This site on a helix-turn-helix protein from Sphingobacteriaceae posed a mixed chemical problem. Its helices presented aliphatic side chains and a tryptophan among aspartates, lysines and serines, so a binder had to cover greasy surface without stranding polar groups away from water.

Target sequence: MPVLMKNNLISDWLEEHGDPAIDKLVKHNLAIANRIADILSRKNITPTNLVKTMGKQRSEISKWLSGTHSFSTKTITDIECALGEDIIMPNSP

Starting minibinder: MSELLKIQLGYLVESVRSRLGKNKILIELAFLVGAFAGAKSPEEMDKVLEKMVKELDEARKSYPKYSLEEKIILYVIIHYFLEAVEEKEKELQ

The two are predicted to dock like this:
């Protein structure tokens, strides 16, 4: 399969030419975005209603849900309060 | 293509176009991920992948001059592409 063989080219590119600090940052941002999307789906909250509740512009939601936004802790806690559910899990007791 | 990935790619393109009007390489890469995810034949996948590799090599050459925002967006694009490849591999099995 040409596609399957070429998948290794991109992974190898990351290992040879990568920026591990940015890679890790993006993995974290994507994990947060995926968590937000999951909460929205489970609670049947639209992205439009979320930004309306928070007094934010629609452009913020595309940054958040695409993972192209570097979240501040303040932004994360504001979203958690708006959703009624934690994004970042607290330490277990 | 999963519904979540389709939605995320829509937000990615929206976010990139609104923020990076001057960086045509990153805009093209974002569209190429969508084209790959939507490709229905191995021939289409191979054509898009060839373009992706070419554009990634150009991004590599410019990477030291990229802003933090551009670096983050490039890595988000790479991660979405790897996810799209993984989904195509499942479809071909």
């Amino acid at each position: 399969m040409p596609v399957l063989m070429k998948n290794n080219l991109i992974s190898d590119w990351l290992e040879e030419h990568g920026d591990p600090a940015i890679d890790k940052l993006v993995k974290h941002n994507l994990a947060i975005a995926n968590r937000i999307a999951d909460i929205l789906s489970r609670k049947n909250i639209t992205p439009t209603n979320l930004v309306k509740t928070m007094g934010k512009q629609r452009s913020e939601i595309s940054k958040w849900l695409s993972g192209t936004h570097s979240f501040s802790t303040k932004t994360i806690t504001d979203i958690e309060c708006a959703l009624g559910e934690d994004i970042i899990m607290p330490n277990s007791p | 293509m999963s519904e979540l990935l389709k939605i995320q790619l829509g937000y990615l393109v929206e976010s990139v176009r609104s923020r990076l009007g001057k960086n045509k390489i990153l805009i093209e890469l974002a569209f190429l991920v969508g084209a790959f995810a939507g490709a229905k034949s191995p021939e289409e996948m191979d054509k898009v992948l060839e373009k992706m590799v070419k554009e990634l090599d150009e991004a590599r050459k410019s990477y030291p001059k990229y802003s933090l925002e551009e670096k983050i967006i490039l890595y988000v694009i790479i991660h979405y592409f790897l996810e799209a490849v993984e989904e195509k591999e499942k479809e071909l099995q």

All structures and binding outcomes here were computational estimates, with nothing measured. Each mutant was compared with the baseline, the best design up to that point, and its mutations were discarded unless stated otherwise. Mutated residues always belong to the binder.

## Mutant 1

Arg19Tyr with Val76Pro gave a much poorer predicted binder. Arg19, in helix 1, had touched target Lys63 and hydrogen-bonded to target Thr68, whereas tyrosine found no stable partner. Pro76 kept valine's contacts with target Val26 and Thr68, but proline lacks an amide hydrogen and may have strained helix 4.

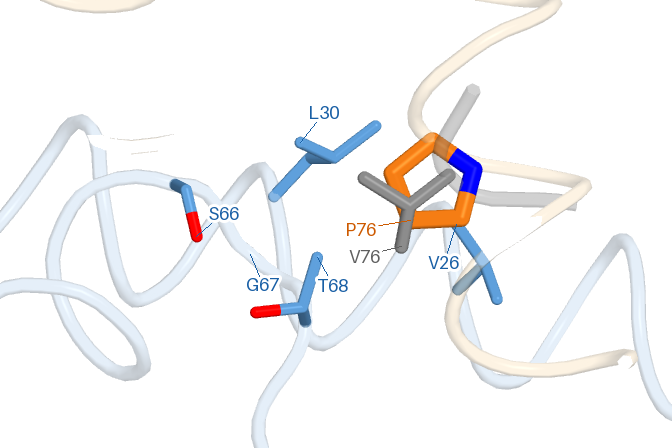
Val76Pro near target Val26 and Thr68, with the old side chain gray, the new one orange and target residues blue. Only one of the repeated predictions is pictured each time, with dashes for its possible hydrogen bonds; only those that persist from model to model count as bonds in the text.

## Mutant 2

Tyr11Glu, Lys51Glu and Ile72Val were predicted to impair binding. Glu11 lost the ring's contact with target Leu65, and Val72 only grazed target Leu25, Val26 and Thr68, where isoleucine had packed. Position 51 stayed off the interface, so reduced hydrophobic coverage seemed the likelier cause.

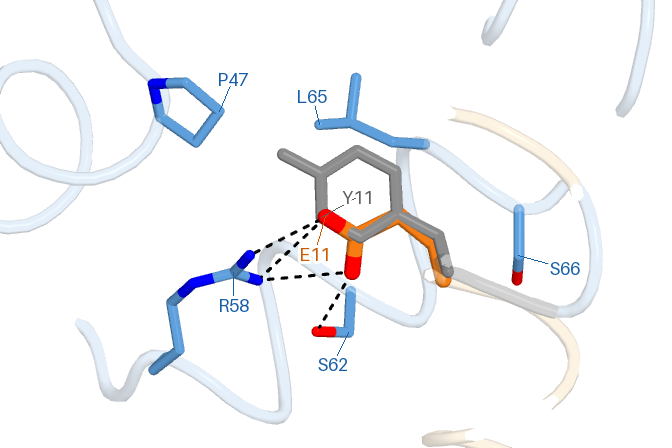
Tyr11Glu beside target Ser62, Leu65 and Ser66.

## Mutant 3

Arg19Gln and Tyr63His made a better predicted binder, which became the baseline. Gln19 still touched target Lys63 and hydrogen-bonded to target Thr68, perhaps benefiting from having no positive charge beside the lysine. In helix 3, His63 exchanged tyrosine's hydrogen bond to target Asp19 for packing against target Trp13. Either mutation could have supplied the gain.

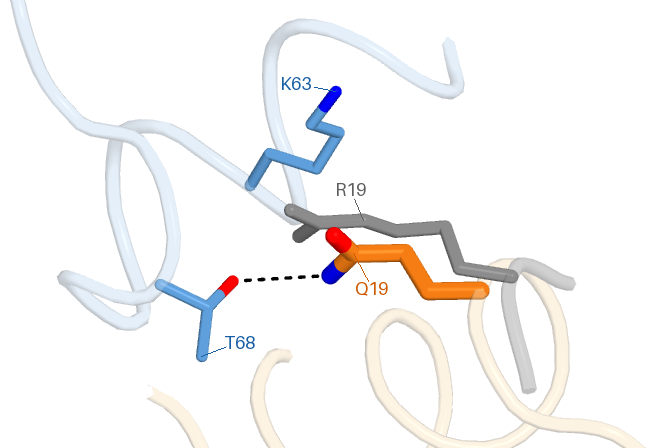
Arg19Gln with target Lys63 and Thr68.

## Mutant 4

Predicted binding was impaired by Tyr75Arg with His79Asn, both in helix 4. Arg75 formed a salt bridge to target Asp23, but lost tyrosine's hydrogen bond to the target's Asp19 backbone and brought like charge near its Lys27. Asn79 retained only target Leu30, giving up histidine's packing against Leu14 and Lys27 and its bond to Asp23.

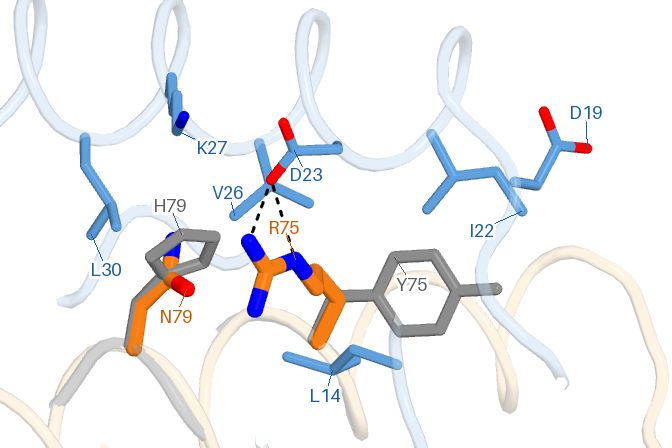
Tyr75Arg and His79Asn among target Asp19, Asp23, Lys27 and Leu30.

## Mutant 5

Glu14Asp plus Val53Leu yielded a poorer predicted binder. Aspartate, a methylene shorter, lost the salt bridge to target Arg58. Leu53 held on to target Ile10 but traded the target's Leu9 for Lys6, suggesting that reach and shape mattered even with the chemistry conserved.

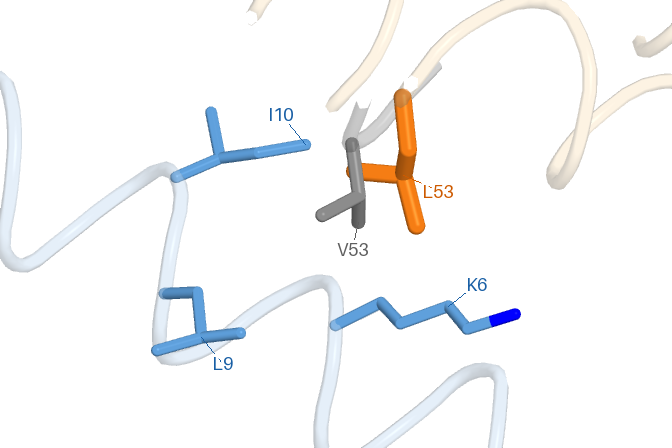
Val53Leu beside target Lys6, Leu9 and Ile10.

## Mutant 6

Arg60Trp and Tyr75Ile were predicted to impair binding severely. Trp60 kept arginine's contact with target Trp13 but lost target His17. Ile75 reached only target Ile22 and Val26, whereas tyrosine had also spanned Leu14, Gly18, Asp19 and Asp23. A short aliphatic group apparently could not replace the ring and its hydroxyl.

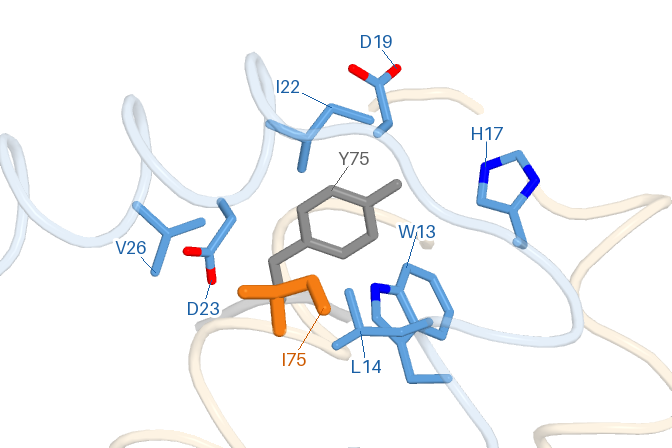
Tyr75Ile among target Leu14, Asp19, Ile22 and Val26.

## Mutant 7

Together, Ile72Phe, Ile78Thr and Phe81Leu produced a far poorer predicted binder. Phe72 added target Asn29 and His69 to its neighbours, and Leu81 still met target Ile10. Thr78, however, lost isoleucine's packing against target Trp13 and Leu14. Uncovering that patch was a plausible cost, though crowding by Phe72 could not be excluded.

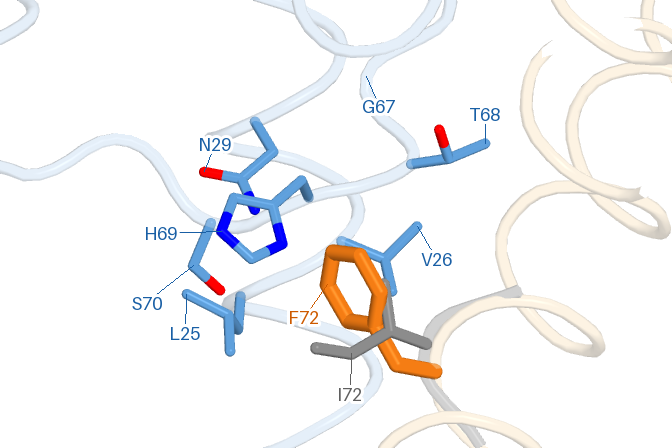
Ile72Phe with target Leu25, Val26, Asn29, Thr68 and His69.

## Mutant 8

Leu4Gln, Arg60His and Leu82Ile were predicted to improve binding, and all three entered the baseline. His60 stayed against target His17 and hydrogen-bonded to target Trp13, where arginine had simply packed. Position 4 remained marginal, and Ile82 touched target Ser11 as leucine had. The new bond was an attractive explanation, but was not tested alone.

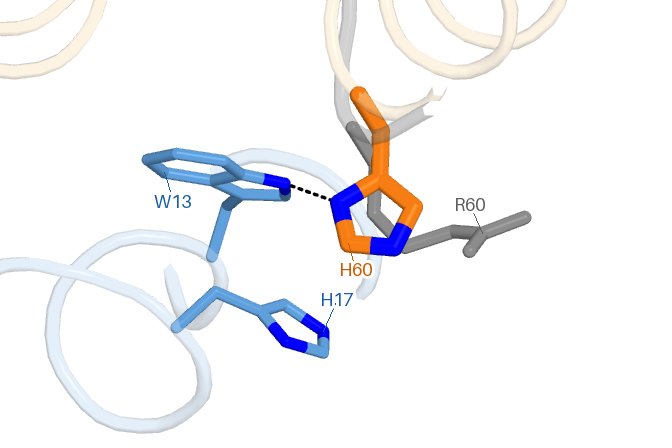
Arg60His beside target Trp13 and His17.

## Mutant 9

With Ile7Phe, Leu56Ala and His63Tyr, the design was a poorer predicted binder. Phe7 newly reached target Ala37, Pro47 and Leu65. But Ala56 lost target Ile10 and Trp13, and Tyr63 left that tryptophan to bond with target Asp19. Thinner packing from helix 3 probably outweighed the additions.

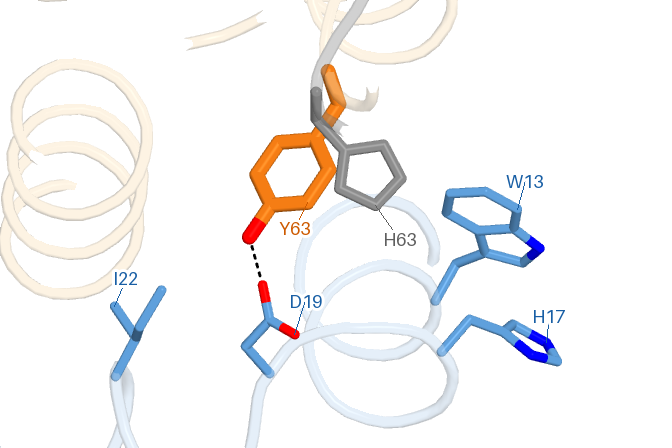
His63Tyr near target Trp13 and Asp19.

## Mutant 10

Ser15Tyr, Glu50Tyr and Val85His impaired predicted binding. Tyr15 lay against target Thr68 without serine's hydrogen bond, and binder Gln19 lost its bond there too, as though the ring had disrupted a snug polar cluster. Position 50 stayed peripheral, while His85 moved from target Asn7 to the target's Leu4 and Asn8.

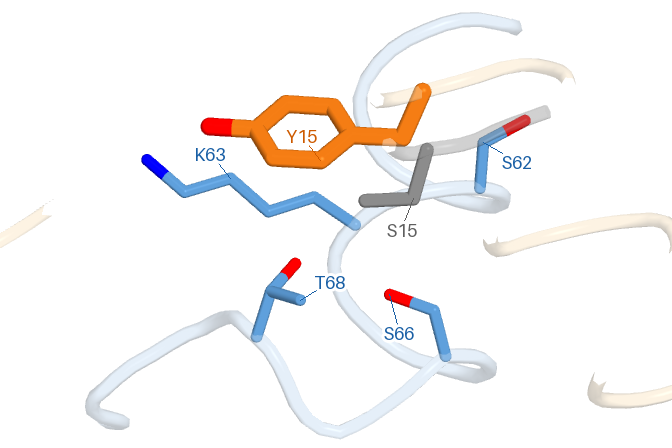
Ser15Tyr with target Ser62, Lys63 and Thr68.

## Mutant 11

Leu49Gln with His63Tyr left predicted binding essentially unchanged, and the baseline stood. Gln49 swapped contact with target Val3 for hydrogen bonds to the target backbone at Asn7 and Leu9. Tyr63 again turned from target Trp13 to Asp19, and binder Gln19 lost its contacts. Gains and losses seemed to cancel.

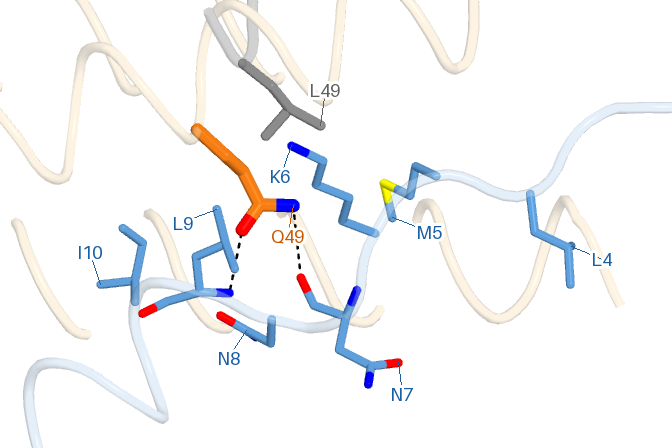
Leu49Gln near target Asn7 and Leu9.

## Mutant 12

Leu49Met and Tyr80Gln gave a poorer predicted binder. Met49 kept target Val3 and added target Lys6. Gln80 only brushed target Leu30, which tyrosine had covered, and lost the hydrogen bond to the target's Ser66 backbone. That double loss looked the more likely culprit.

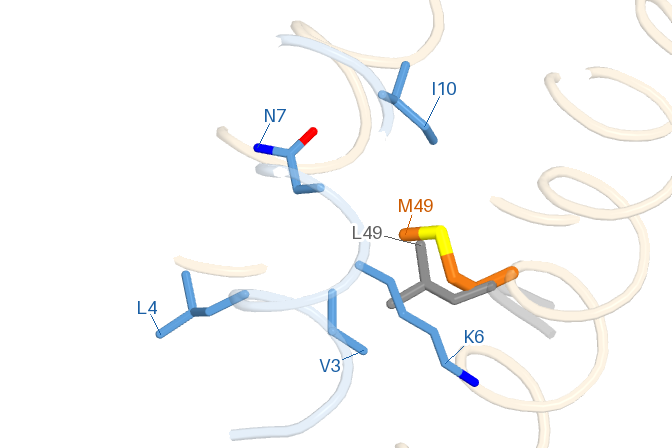
Leu49Met beside target Val3 and Lys6.

## Mutant 13

Leu49Gln, Val76Thr and Gln93Asn were expected to impair binding. Gln49 repeated its backbone bonds, and the terminal Asn93 scarcely reached the target. Thr76 kept target Thr68 but lost target Val26. Since threonine resembles valine in shape, its hydroxyl may have been unwelcome against this nonpolar surface.

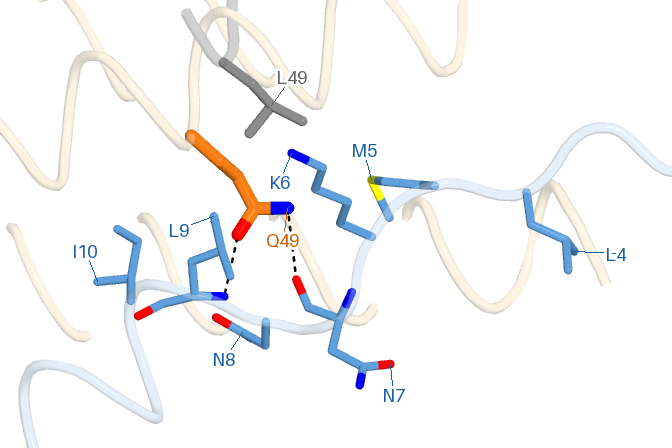
Leu49Gln with target residues Leu4 through Ile10.

## Mutant 14

Leu74Ile plus His79Ser made a much poorer predicted binder. Ile74 lost leucine's contact with target Trp13. Ser79 merely skimmed target Val26 and Leu30, without histidine's packing or its bond to target Asp23. As with asparagine, a smaller polar residue seemed unable to span the gap.

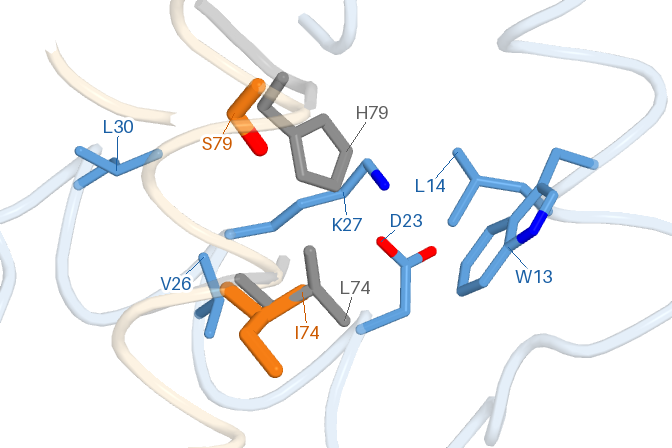
His79Ser and Leu74Ile among target Trp13, Asp23, Val26 and Leu30.

## Mutant 15

Val76His and Tyr80Arg sharply impaired predicted binding. His76 left target Val26 for the target's Leu30 and Gly67. Arg80 preserved tyrosine's partners and added hydrogen bonds to target Asn34 and the Leu65 backbone. Yet binder Glu14 and Ser15 both lost target Ser62, hinting that helix 1 had been displaced.

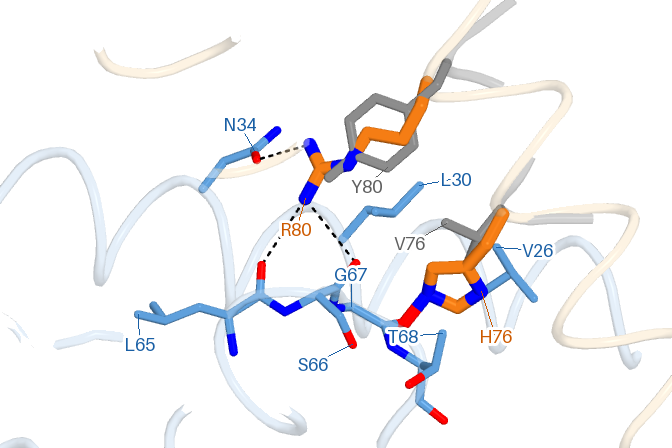
Val76His and Tyr80Arg near target Val26, Leu30, Asn34 and Ser66.

## Mutant 16

Gln8Ser, Leu74Val and Phe81Gly produced a far poorer predicted binder. The complex could not be modelled reliably, so its new contacts were unknown. Previously, the three positions had met target Asn34, Trp13, and Asn7 with Ile10, respectively. All three side chains shrank, and glycine may also have destabilized helix 4.

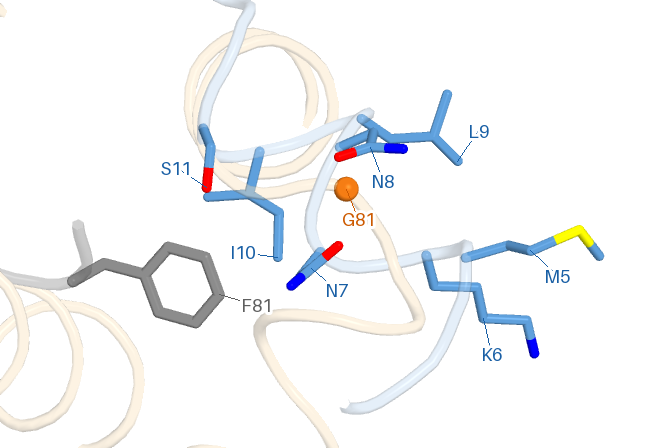
Phe81Gly laid onto the earlier design's pose, near target Asn7 and Ile10.

## Mutant 17

Met45Tyr, Val76Tyr and Ile82Thr were predicted to impair binding greatly. Position 45 lost a faint contact with target Val3, and Thr82 left target Ser11. Tyr76 kept valine's partners and added target Leu30 and Gly67, but helix 1 again lost contacts with target Ile61 and Ser62. As with histidine, the ring may have acted as a wedge.

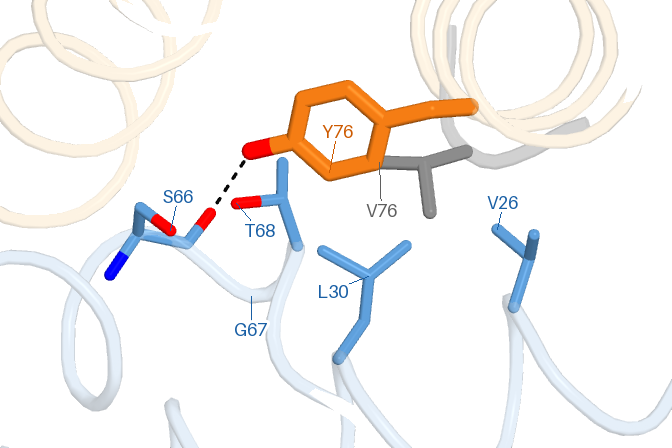
Val76Tyr among target Val26, Leu30, Gly67 and Thr68.

## The resulting design

Mutant 8 was the best overall and a better predicted binder than the start, with a confidently modelled interface. It carried Leu4Gln, Arg19Gln, Arg60His, Tyr63His and Leu82Ile.

Final sequence: MSEQLKIQLGYLVESVRSQLGKNKILIELAFLVGAFAGAKSPEEMDKVLEKMVKELDEAHKSHPKYSLEEKIILYVIIHYFIEAVEEKEKELQ

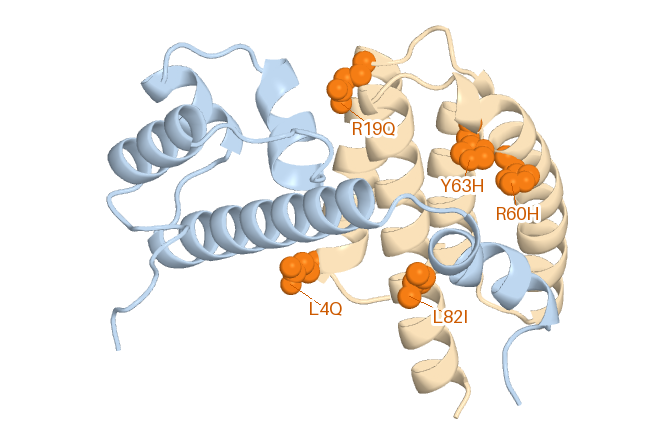
The final complex, with the target pale blue, the binder pale orange and side chains differing from the start as orange spheres.

Because mutations always came in groups, preferences at single positions remained inferences. Along binder helix 4, which carried the interface, the predictions favored rings that both packed and hydrogen-bonded: Tyr75, His79 and Tyr80. Around them they favored hydrophobic Ile72, Leu74, Ile78 and Phe81, with a compact, nonpolar valine at 76.

On the flanks, they favored binder Leu56 and His60 against target Trp13, with histidine or possibly tyrosine at binder position 63. In helix 1, they favored Tyr11 over target Leu65, and neutral, polar Ser15 and Gln19 bonding to target Thr68. They disfavored shortening the central side chains or putting proline, a hydroxyl or a ring at position 76, even when new contacts appeared in exchange.